Mutations in a minibinder against a clostridial predicted nucleotidyltransferase

A phenylalanine on a surface helix, with a tryptophan one turn away, marked the binding site on the target, a predicted nucleotidyltransferase from Clostridia. Charged side chains bordered this aromatic patch, and a 69-residue minibinder was modelled against it. All structures and binding outcomes here came from computation, and none was measured.

Target sequence: MNSPEEVTRVRRFLLEREEKMRQARELARGQVIARLKHALQVVAPLFPVDRVYLYGSMLSGRWRQDSDLDLAVEGDLSSSELFKLWAELDRLLEQEIDLREMSRLPFREKIQREGILLYERKDPSPY

Starting binder sequence: SEIVKYLRRFLILLPFISIEEFVKLLPEYYPDAEKIDDEETIEEIRQEPGVTPEDIEAVKEVLRLFKQQ

Co-folded model of the target and the binder:
Amino acid sequence: MNSPEEVTRVRRFLLEREEKMRQARELARGQVIARLKHALQVVAPLFPVDRVYLYGSMLSGRWRQDSDLDLAVEGDLSSSELFKLWAELDRLLEQEIDLREMSRLPFREKIQREGILLYERKDPSPY
Amino acid sequence: SEIVKYLRRFLILLPFISIEEFVKLLPEYYPDAEKIDDEETIEEIRQEPGVTPEDIEAVKEVLRLFKQQ
């Protein structure tokens, strides 16, 4: 059916395409993380936020451009403040944000261990 | 569809945010309650994965109270 030369050519094409796609995903991932860190530097100081972690698909290699950004917040936020923080981030970012309070997540220890720290308050919180 | 986005966030925050608390917040983000088509809004939310009948009743109550203000 296919010659050895044709099989080799197809295999090389697929490998090269996969590597190109991997590189593009890594570049896009880095850009999203950078924009997210910048947005948090602007917004998080306005609220009693101690730390924000990124988790979920962004860590697992299953990330896609249209995936939600899964964020876990540490801090003493009311439900109203959590909504307001989400709303301010939503205004600044193209991706949809899934913002959760860390204390209410069953896997919080894994996030604290393996997640990407996006924001950490430098001074003692006035909250 | 801006109202739908806020209502989805409200549903994620349940039961930690009450209907009353959310209705007080909402004017800051969506000041024109009269522009909301309730039936269209409810139907759009109903089509979201994982939305329960209880969630829909909460959304209806938010819209009712928000428009009474």

In the starting model, the binder's first helix lay across target Phe83 and Trp86, the following loop reached target Ser79 and Arg104, and the second helix also covered Phe83. Each mutant was made from the best design so far and compared with it.

The p.Lys5Met mutation was predicted to be strongly affinity-reducing. In the binder's first helix, Lys5 had rested against target Trp86 and formed a salt bridge with target Asp90. Methionine kept the tryptophan contact but had no charge to offer the aspartate. That loss probably mattered in this background, despite a new bridge from binder Arg8 to target Glu96. The starting design was retained.

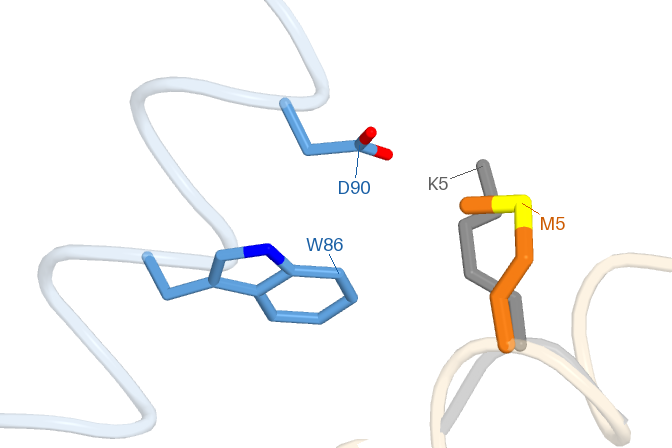
The p.Lys5Met mutation beside target Trp86 and Asp90, with the old side chain gray, the new one orange and target residues blue. The close-ups each come from a single predicted structure, whose polar contacts are dashed; a bond that most other predictions lack is treated as absent in the text.

Next came p.Ile12Arg/p.Phe16Glu, which helped predicted binding. In the first helix, binder Ile12 had leaned on target Arg100, whereas arginine formed a salt bridge with target Asp98. In the loop, Glu16 preserved the phenylalanine's backbone hydrogen bond to target Ser79 and its contact with target Arg104, now adding a salt bridge to that arginine. Charge pairing plausibly explained the gain, though neither mutation could be credited alone. Both were carried forward.

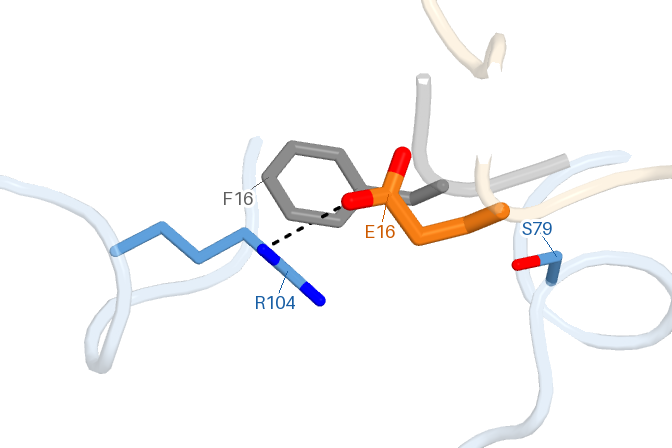
The p.Phe16Glu mutation with target Ser79 and Arg104.

For p.Tyr6Phe/p.Phe22Met, modelled binding deteriorated sharply relative to the best design so far. Binder Tyr6 in the first helix had touched target Phe83 and Trp86, and binder Phe22 in the second had also met Phe83. The mutations removed a hydroxyl and exchanged a rigid ring for a flexible chain. The mutant could not be placed reliably on the target, so the cause remained unclear, and the pair was dropped.

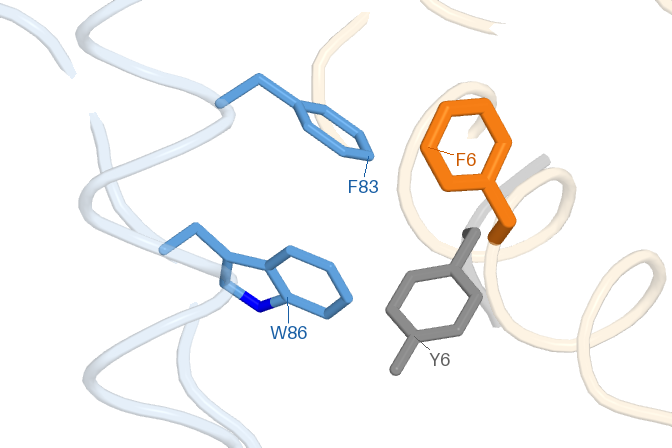
The p.Tyr6Phe mutation with target Phe83 and Trp86.

The p.Glu16Arg mutation boosted predicted affinity. Reversing this loop charge gave up the bridge to target Arg104 and put two positive groups close together. In return, the arginine formed a salt bridge with target Glu101, hydrogen-bonded to the backbone of target Leu77 and lay against target Ser79. Binder Glu21 also gained a hydrogen bond to Ser79, while binder Glu28 lost both an unfavorable approach to target Glu88 and a backbone hydrogen bond to target Arg91. The gains apparently outweighed the costs, and Arg16 was kept.

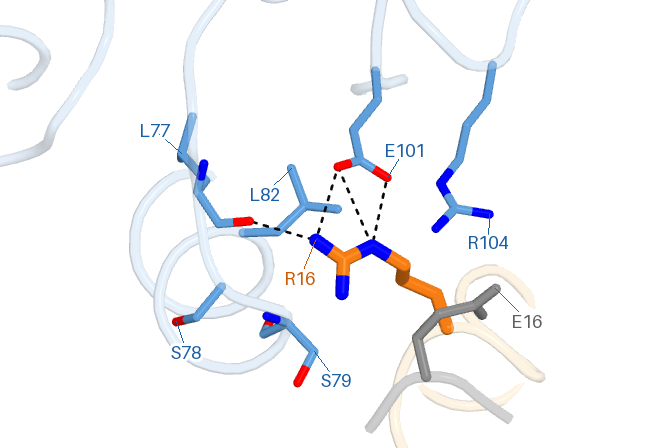
The p.Glu16Arg mutation with target Leu77, Ser79, Glu101 and Arg104.

With p.Lys5Arg/p.Arg9Phe, the binder was expected to hold the target about as tightly as the best design so far. Arg5 reproduced the lysine's contacts with target Trp86 and Asp90. One turn along the helix, Phe9 still met target Phe83 and Trp86, but exchanged a hydrogen bond to the backbone of target Leu99 for packing against that residue. Binder Arg8 gained a bridge to target Glu96. These trades seemed to balance, and neither mutation was adopted.

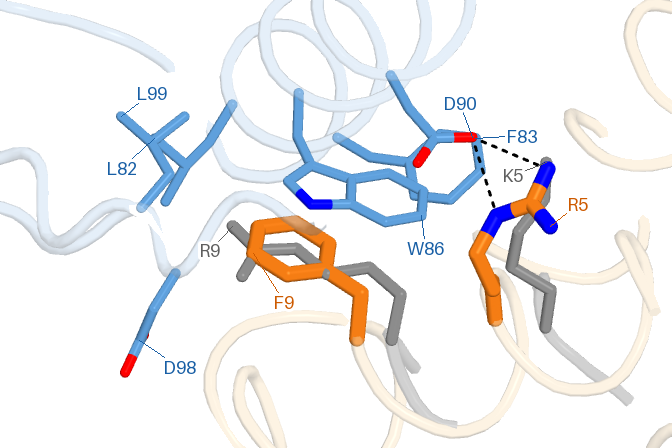
The p.Lys5Arg/p.Arg9Phe mutations with target Phe83, Trp86, Asp90 and Leu99.

Under p.Pro31Thr, computed binding deteriorated. Neither residue at this binder loop position made lasting contact with the target, so the contacts offered no explanation. Proline restricts the backbone and may have helped hold the loop in shape. It stayed.

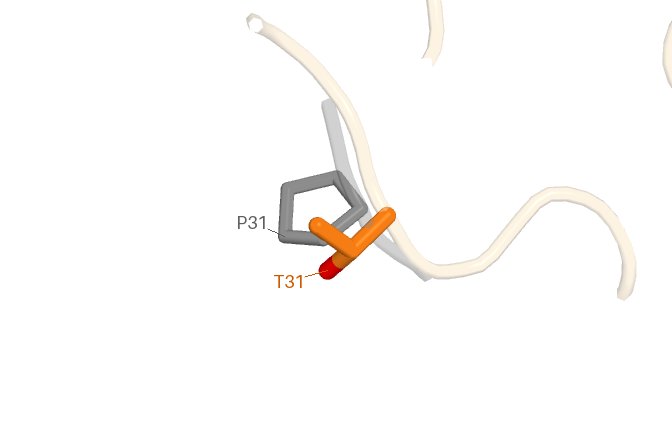
The p.Pro31Thr mutation, with no target residue near enough to draw.

The p.Glu48Asp mutation was predicted to be roughly affinity-neutral. It shortened an acidic side chain in a binder loop that had no persistent contact with the target before or after, which presumably left the interface little to respond to. Glu48 was retained.

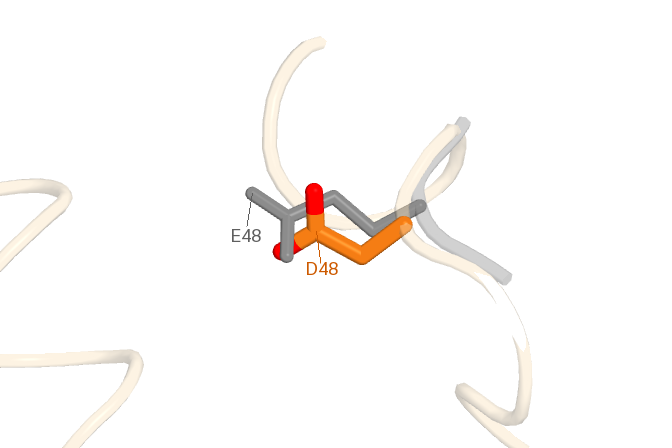
The p.Glu48Asp mutation, with no target residue close enough to show.

Then came p.Ile17Val, which hurt modelled binding. Both side chains in this binder loop touched target Ser79, and the mutant even gained salt bridges from binder Arg9 and Arg12 to target Asp98 and Asp68, respectively. The contacts therefore did not account for the decline, although the smaller valine may have filled the space less well. Ile17 stayed.

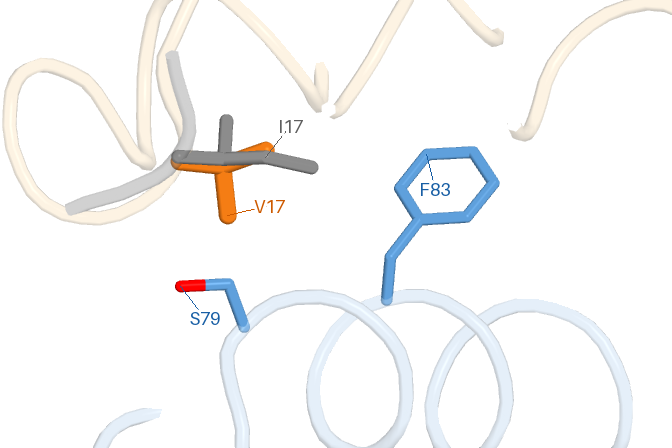
The p.Ile17Val mutation with target Ser79 and Phe83.

For p.Arg9Ile, predicted binding improved on the best design so far. Isoleucine gave up the hydrogen bond to the backbone of target Leu99, kept contact with target Phe83 and Trp86, and added target Ala87. Binder Arg12 now reached target Trp86, bridged to target Asp68 and hydrogen-bonded to the backbone of target Ile97, while binder Lys5 lost its hold on Trp86 and its bridge to target Asp90. A compact hydrophobic residue probably suited the aromatic patch and left room for Arg12. Ile9 was carried forward.

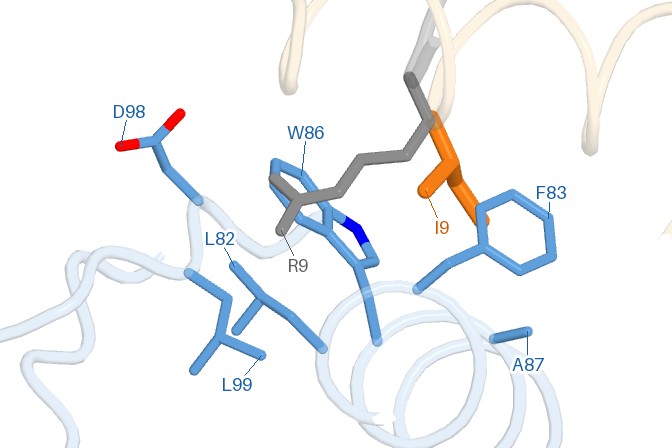
The p.Arg9Ile mutation with target Phe83, Trp86, Ala87 and Leu99.

The p.Leu13Glu mutation severely compromised computed affinity. Binder Leu13, in the first helix, had nestled among target Leu82, Phe83 and Trp86. Glutamate instead hydrogen-bonded to target Ser79 and sat near the like charge of target Glu101. The binder shifted, regaining the Lys5 contacts but losing some made by Ile9 and Arg12. The nonpolar patch likely could not accommodate a carboxylate, and the mutant was discarded.

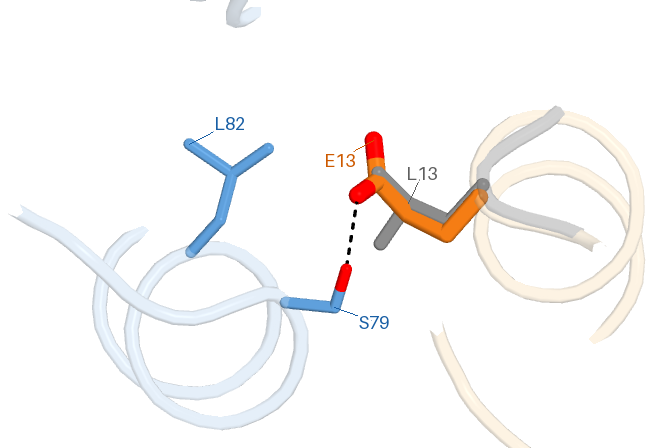
The p.Leu13Glu mutation with target Ser79 and Leu82, the old binder overlaid on the new pose.

With p.Lys5Arg/p.Leu13Phe, the binder was expected to hold the target far more loosely. Binder Lys5 had only grazed target Asp90, and arginine restored a salt bridge there. Phe13 met target Leu82, Phe83 and Trp86 just as leucine had, so no missing contact explained the drop. Since Arg5 had been tolerated in an earlier pair, a poor fit of the larger ring seemed the likelier cause, though it was not tested alone. Neither mutation was kept.

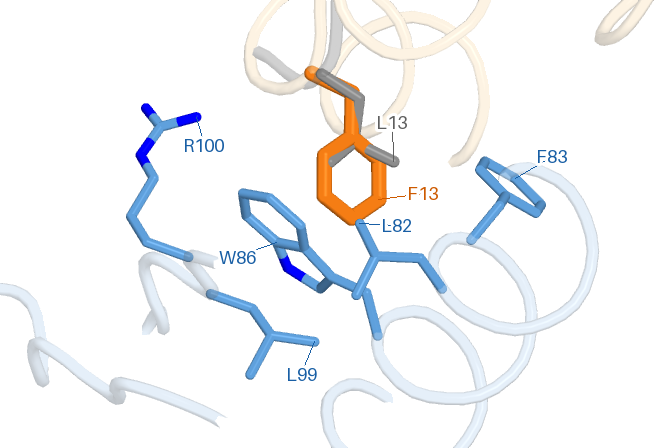
The p.Leu13Phe mutation with target Leu82, Phe83, Trp86, Leu99 and Arg100.

Under p.Ile17His/p.Tyr29Val, modelled binding fell far below that of the best design so far. Histidine lost the loop isoleucine's contact with target Ser79. In the second helix, binder Tyr29 had spanned target Phe83, Lys84 and Ala87, whereas the short valine reached only Phe83. The binder also moved, disturbing contacts of its Ile9 and Arg12. Reduced packing at either position could have been responsible, and both mutations were dropped.

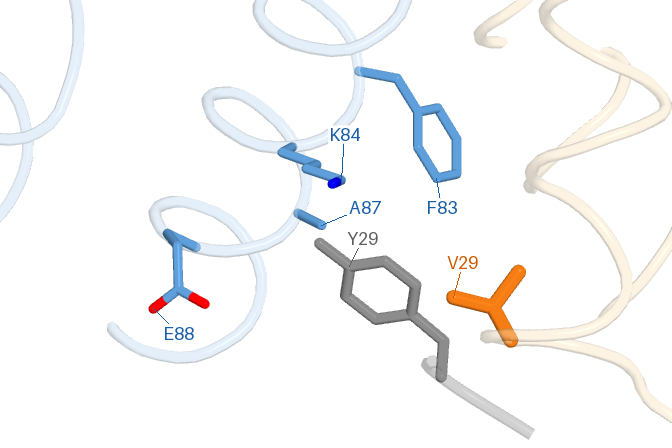
The p.Tyr29Val mutation with target Phe83, Lys84, Ala87 and Glu88.

The p.Arg12Ala mutation was predicted to be about affinity-neutral. Alanine gave up the salt bridges to target Asp68 and Asp98 and the hydrogen bond to the backbone of target Ile97. It kept contact with target Trp86 and, through its own backbone, a hydrogen bond to target Arg100. Relief of repulsion from Arg100, together with a lower cost of shedding water, may have offset the losses. Arg12 stayed, though it seemed less important than its contacts suggested.

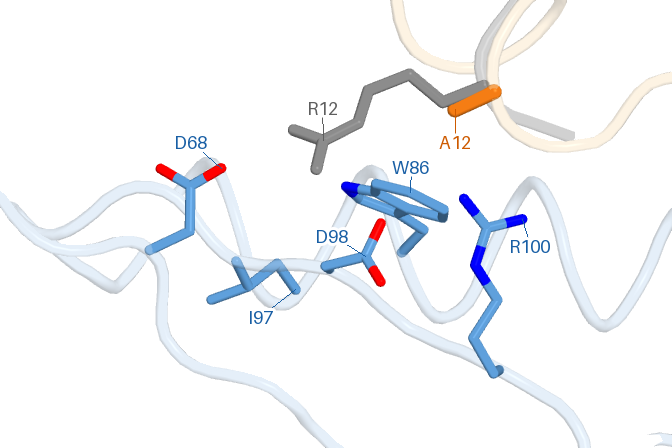
The p.Arg12Ala mutation with target Asp68, Trp86, Ile97, Asp98 and Arg100.

As for p.Tyr6Leu, it made little difference to computed binding. Leucine in the first helix lay against target Phe83 as the tyrosine had, suggesting that nonpolar bulk sufficed here without a ring or hydroxyl. Tyr6 was retained.

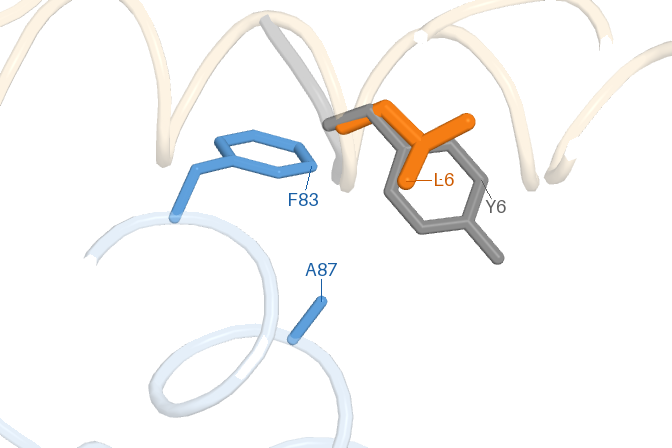
The p.Tyr6Leu mutation with target Phe83 and Ala87.

For p.Leu13Pro, predicted binding deteriorated greatly. The leucine's contacts with target Leu82, Phe83 and Trp86 vanished, proline merely brushed target Arg100, and the binder settled in a different position. Proline lacks both leucine's reach and a backbone amide hydrogen, so it probably left the patch unfilled and may have distorted the first helix. Leu13 stayed.

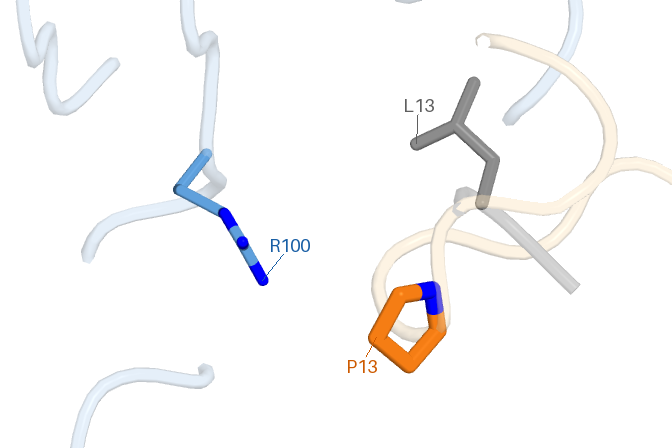
The p.Leu13Pro mutation with target Arg100, the old binder overlaid on the new pose.

The p.Arg16Trp mutation compromised modelled affinity. Tryptophan lay against target Arg104 and made a backbone hydrogen bond to target Ser79, but lacked the arginine's links to target Leu77 and Glu101. Binder Arg12 also lost its hydrogen bond to target Ile97. Aromatic bulk appeared a poor substitute for a charged hydrogen-bond donor in this loop, and Arg16 was retained.

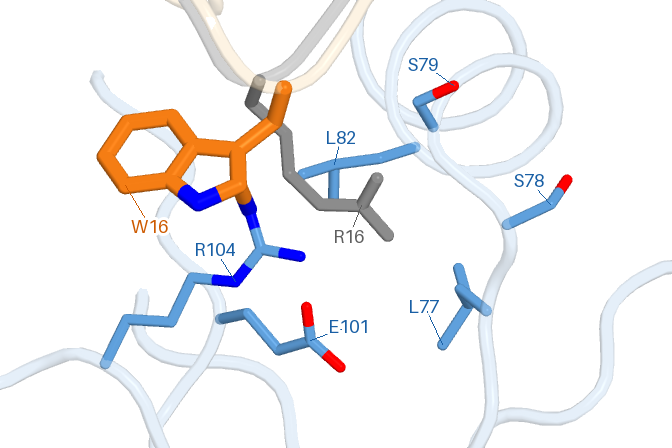
The p.Arg16Trp mutation with target Leu77, Ser79, Glu101 and Arg104.

With p.Leu25Ile, the binder was expected to bind much like the best design so far. In the second helix, isoleucine preserved the leucine's contacts with target Ser80 and Phe83 and added target Lys84. Either isomer seemed to cover this surface adequately, and Leu25 stayed.

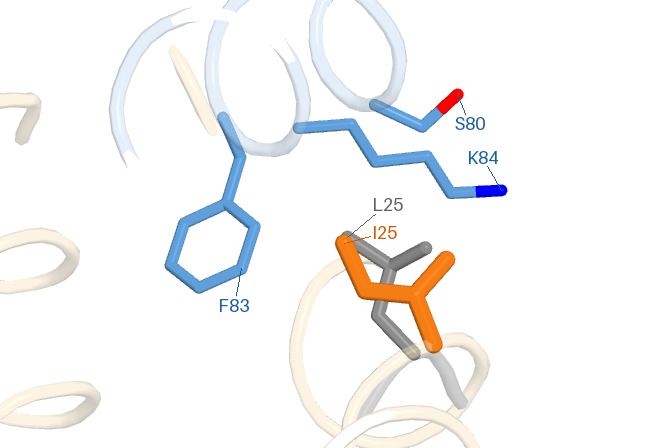
The p.Leu25Ile mutation with target Ser80, Phe83 and Lys84.

Under p.Ile9Leu/p.Arg16Gln, computed binding deteriorated steeply. Leu9 still met target Phe83 and Trp86 but missed Ala87. The neutral Gln16 contacted target Ser79 and Arg104 but lost the links to Leu77 and Glu101. Hydrogen bonds from binder Arg12 to target Ile97 and from binder Glu21 to Ser79 also disappeared, although binder Lys5 regained its salt bridge. Both mutations may have contributed, and neither was kept.

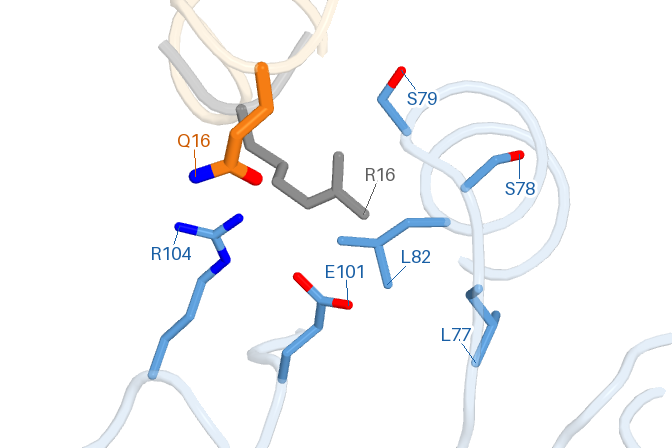
The p.Arg16Gln mutation with target Leu77, Ser79, Glu101 and Arg104.

The best design overall carried p.Arg9Ile/p.Ile12Arg/p.Phe16Arg. It was predicted to bind far better than the starting design, and its interface was modelled with confidence.

Final binder sequence: SEIVKYLRIFLRLLPRISIEEFVKLLPEYYPDAEKIDDEETIEEIRQEPGVTPEDIEAVKEVLRLFKQQ

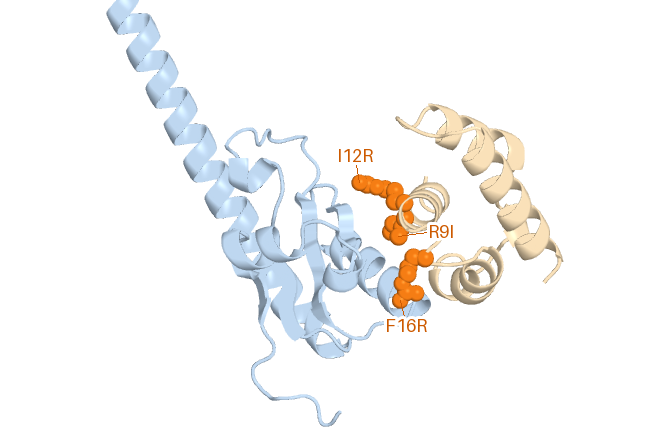
The final complex, with the target pale blue, the binder pale orange and side chains that differ from the start as orange spheres.

The predictions favored close hydrophobic coverage of target Leu82, Phe83, Trp86 and Ala87, centered on binder Leu13 and Ile9. Binder Tyr6, Phe22, Leu25 and Tyr29 completed the packing around Phe83, with leucine tolerated at position 6 and isoleucine at 25. At the polar edge, the clearest preference was for arginine at binder position 16, reaching target Glu101 and the Leu77 backbone. Other salt bridges were less dependable guides: alanine could replace binder Arg12, and the bridge from binder Lys5 seemed important at first but was dispensable once Ile9 was present.

The predictions argued against glutamate or proline at binder position 13, and probably an aromatic ring there too. They also disfavored methionine at position 5 in the starting background, tryptophan at 16, valine at 17 and threonine in place of Pro31. Keeping binder Phe22 and Tyr29 looked prudent, although each was changed only as part of a pair.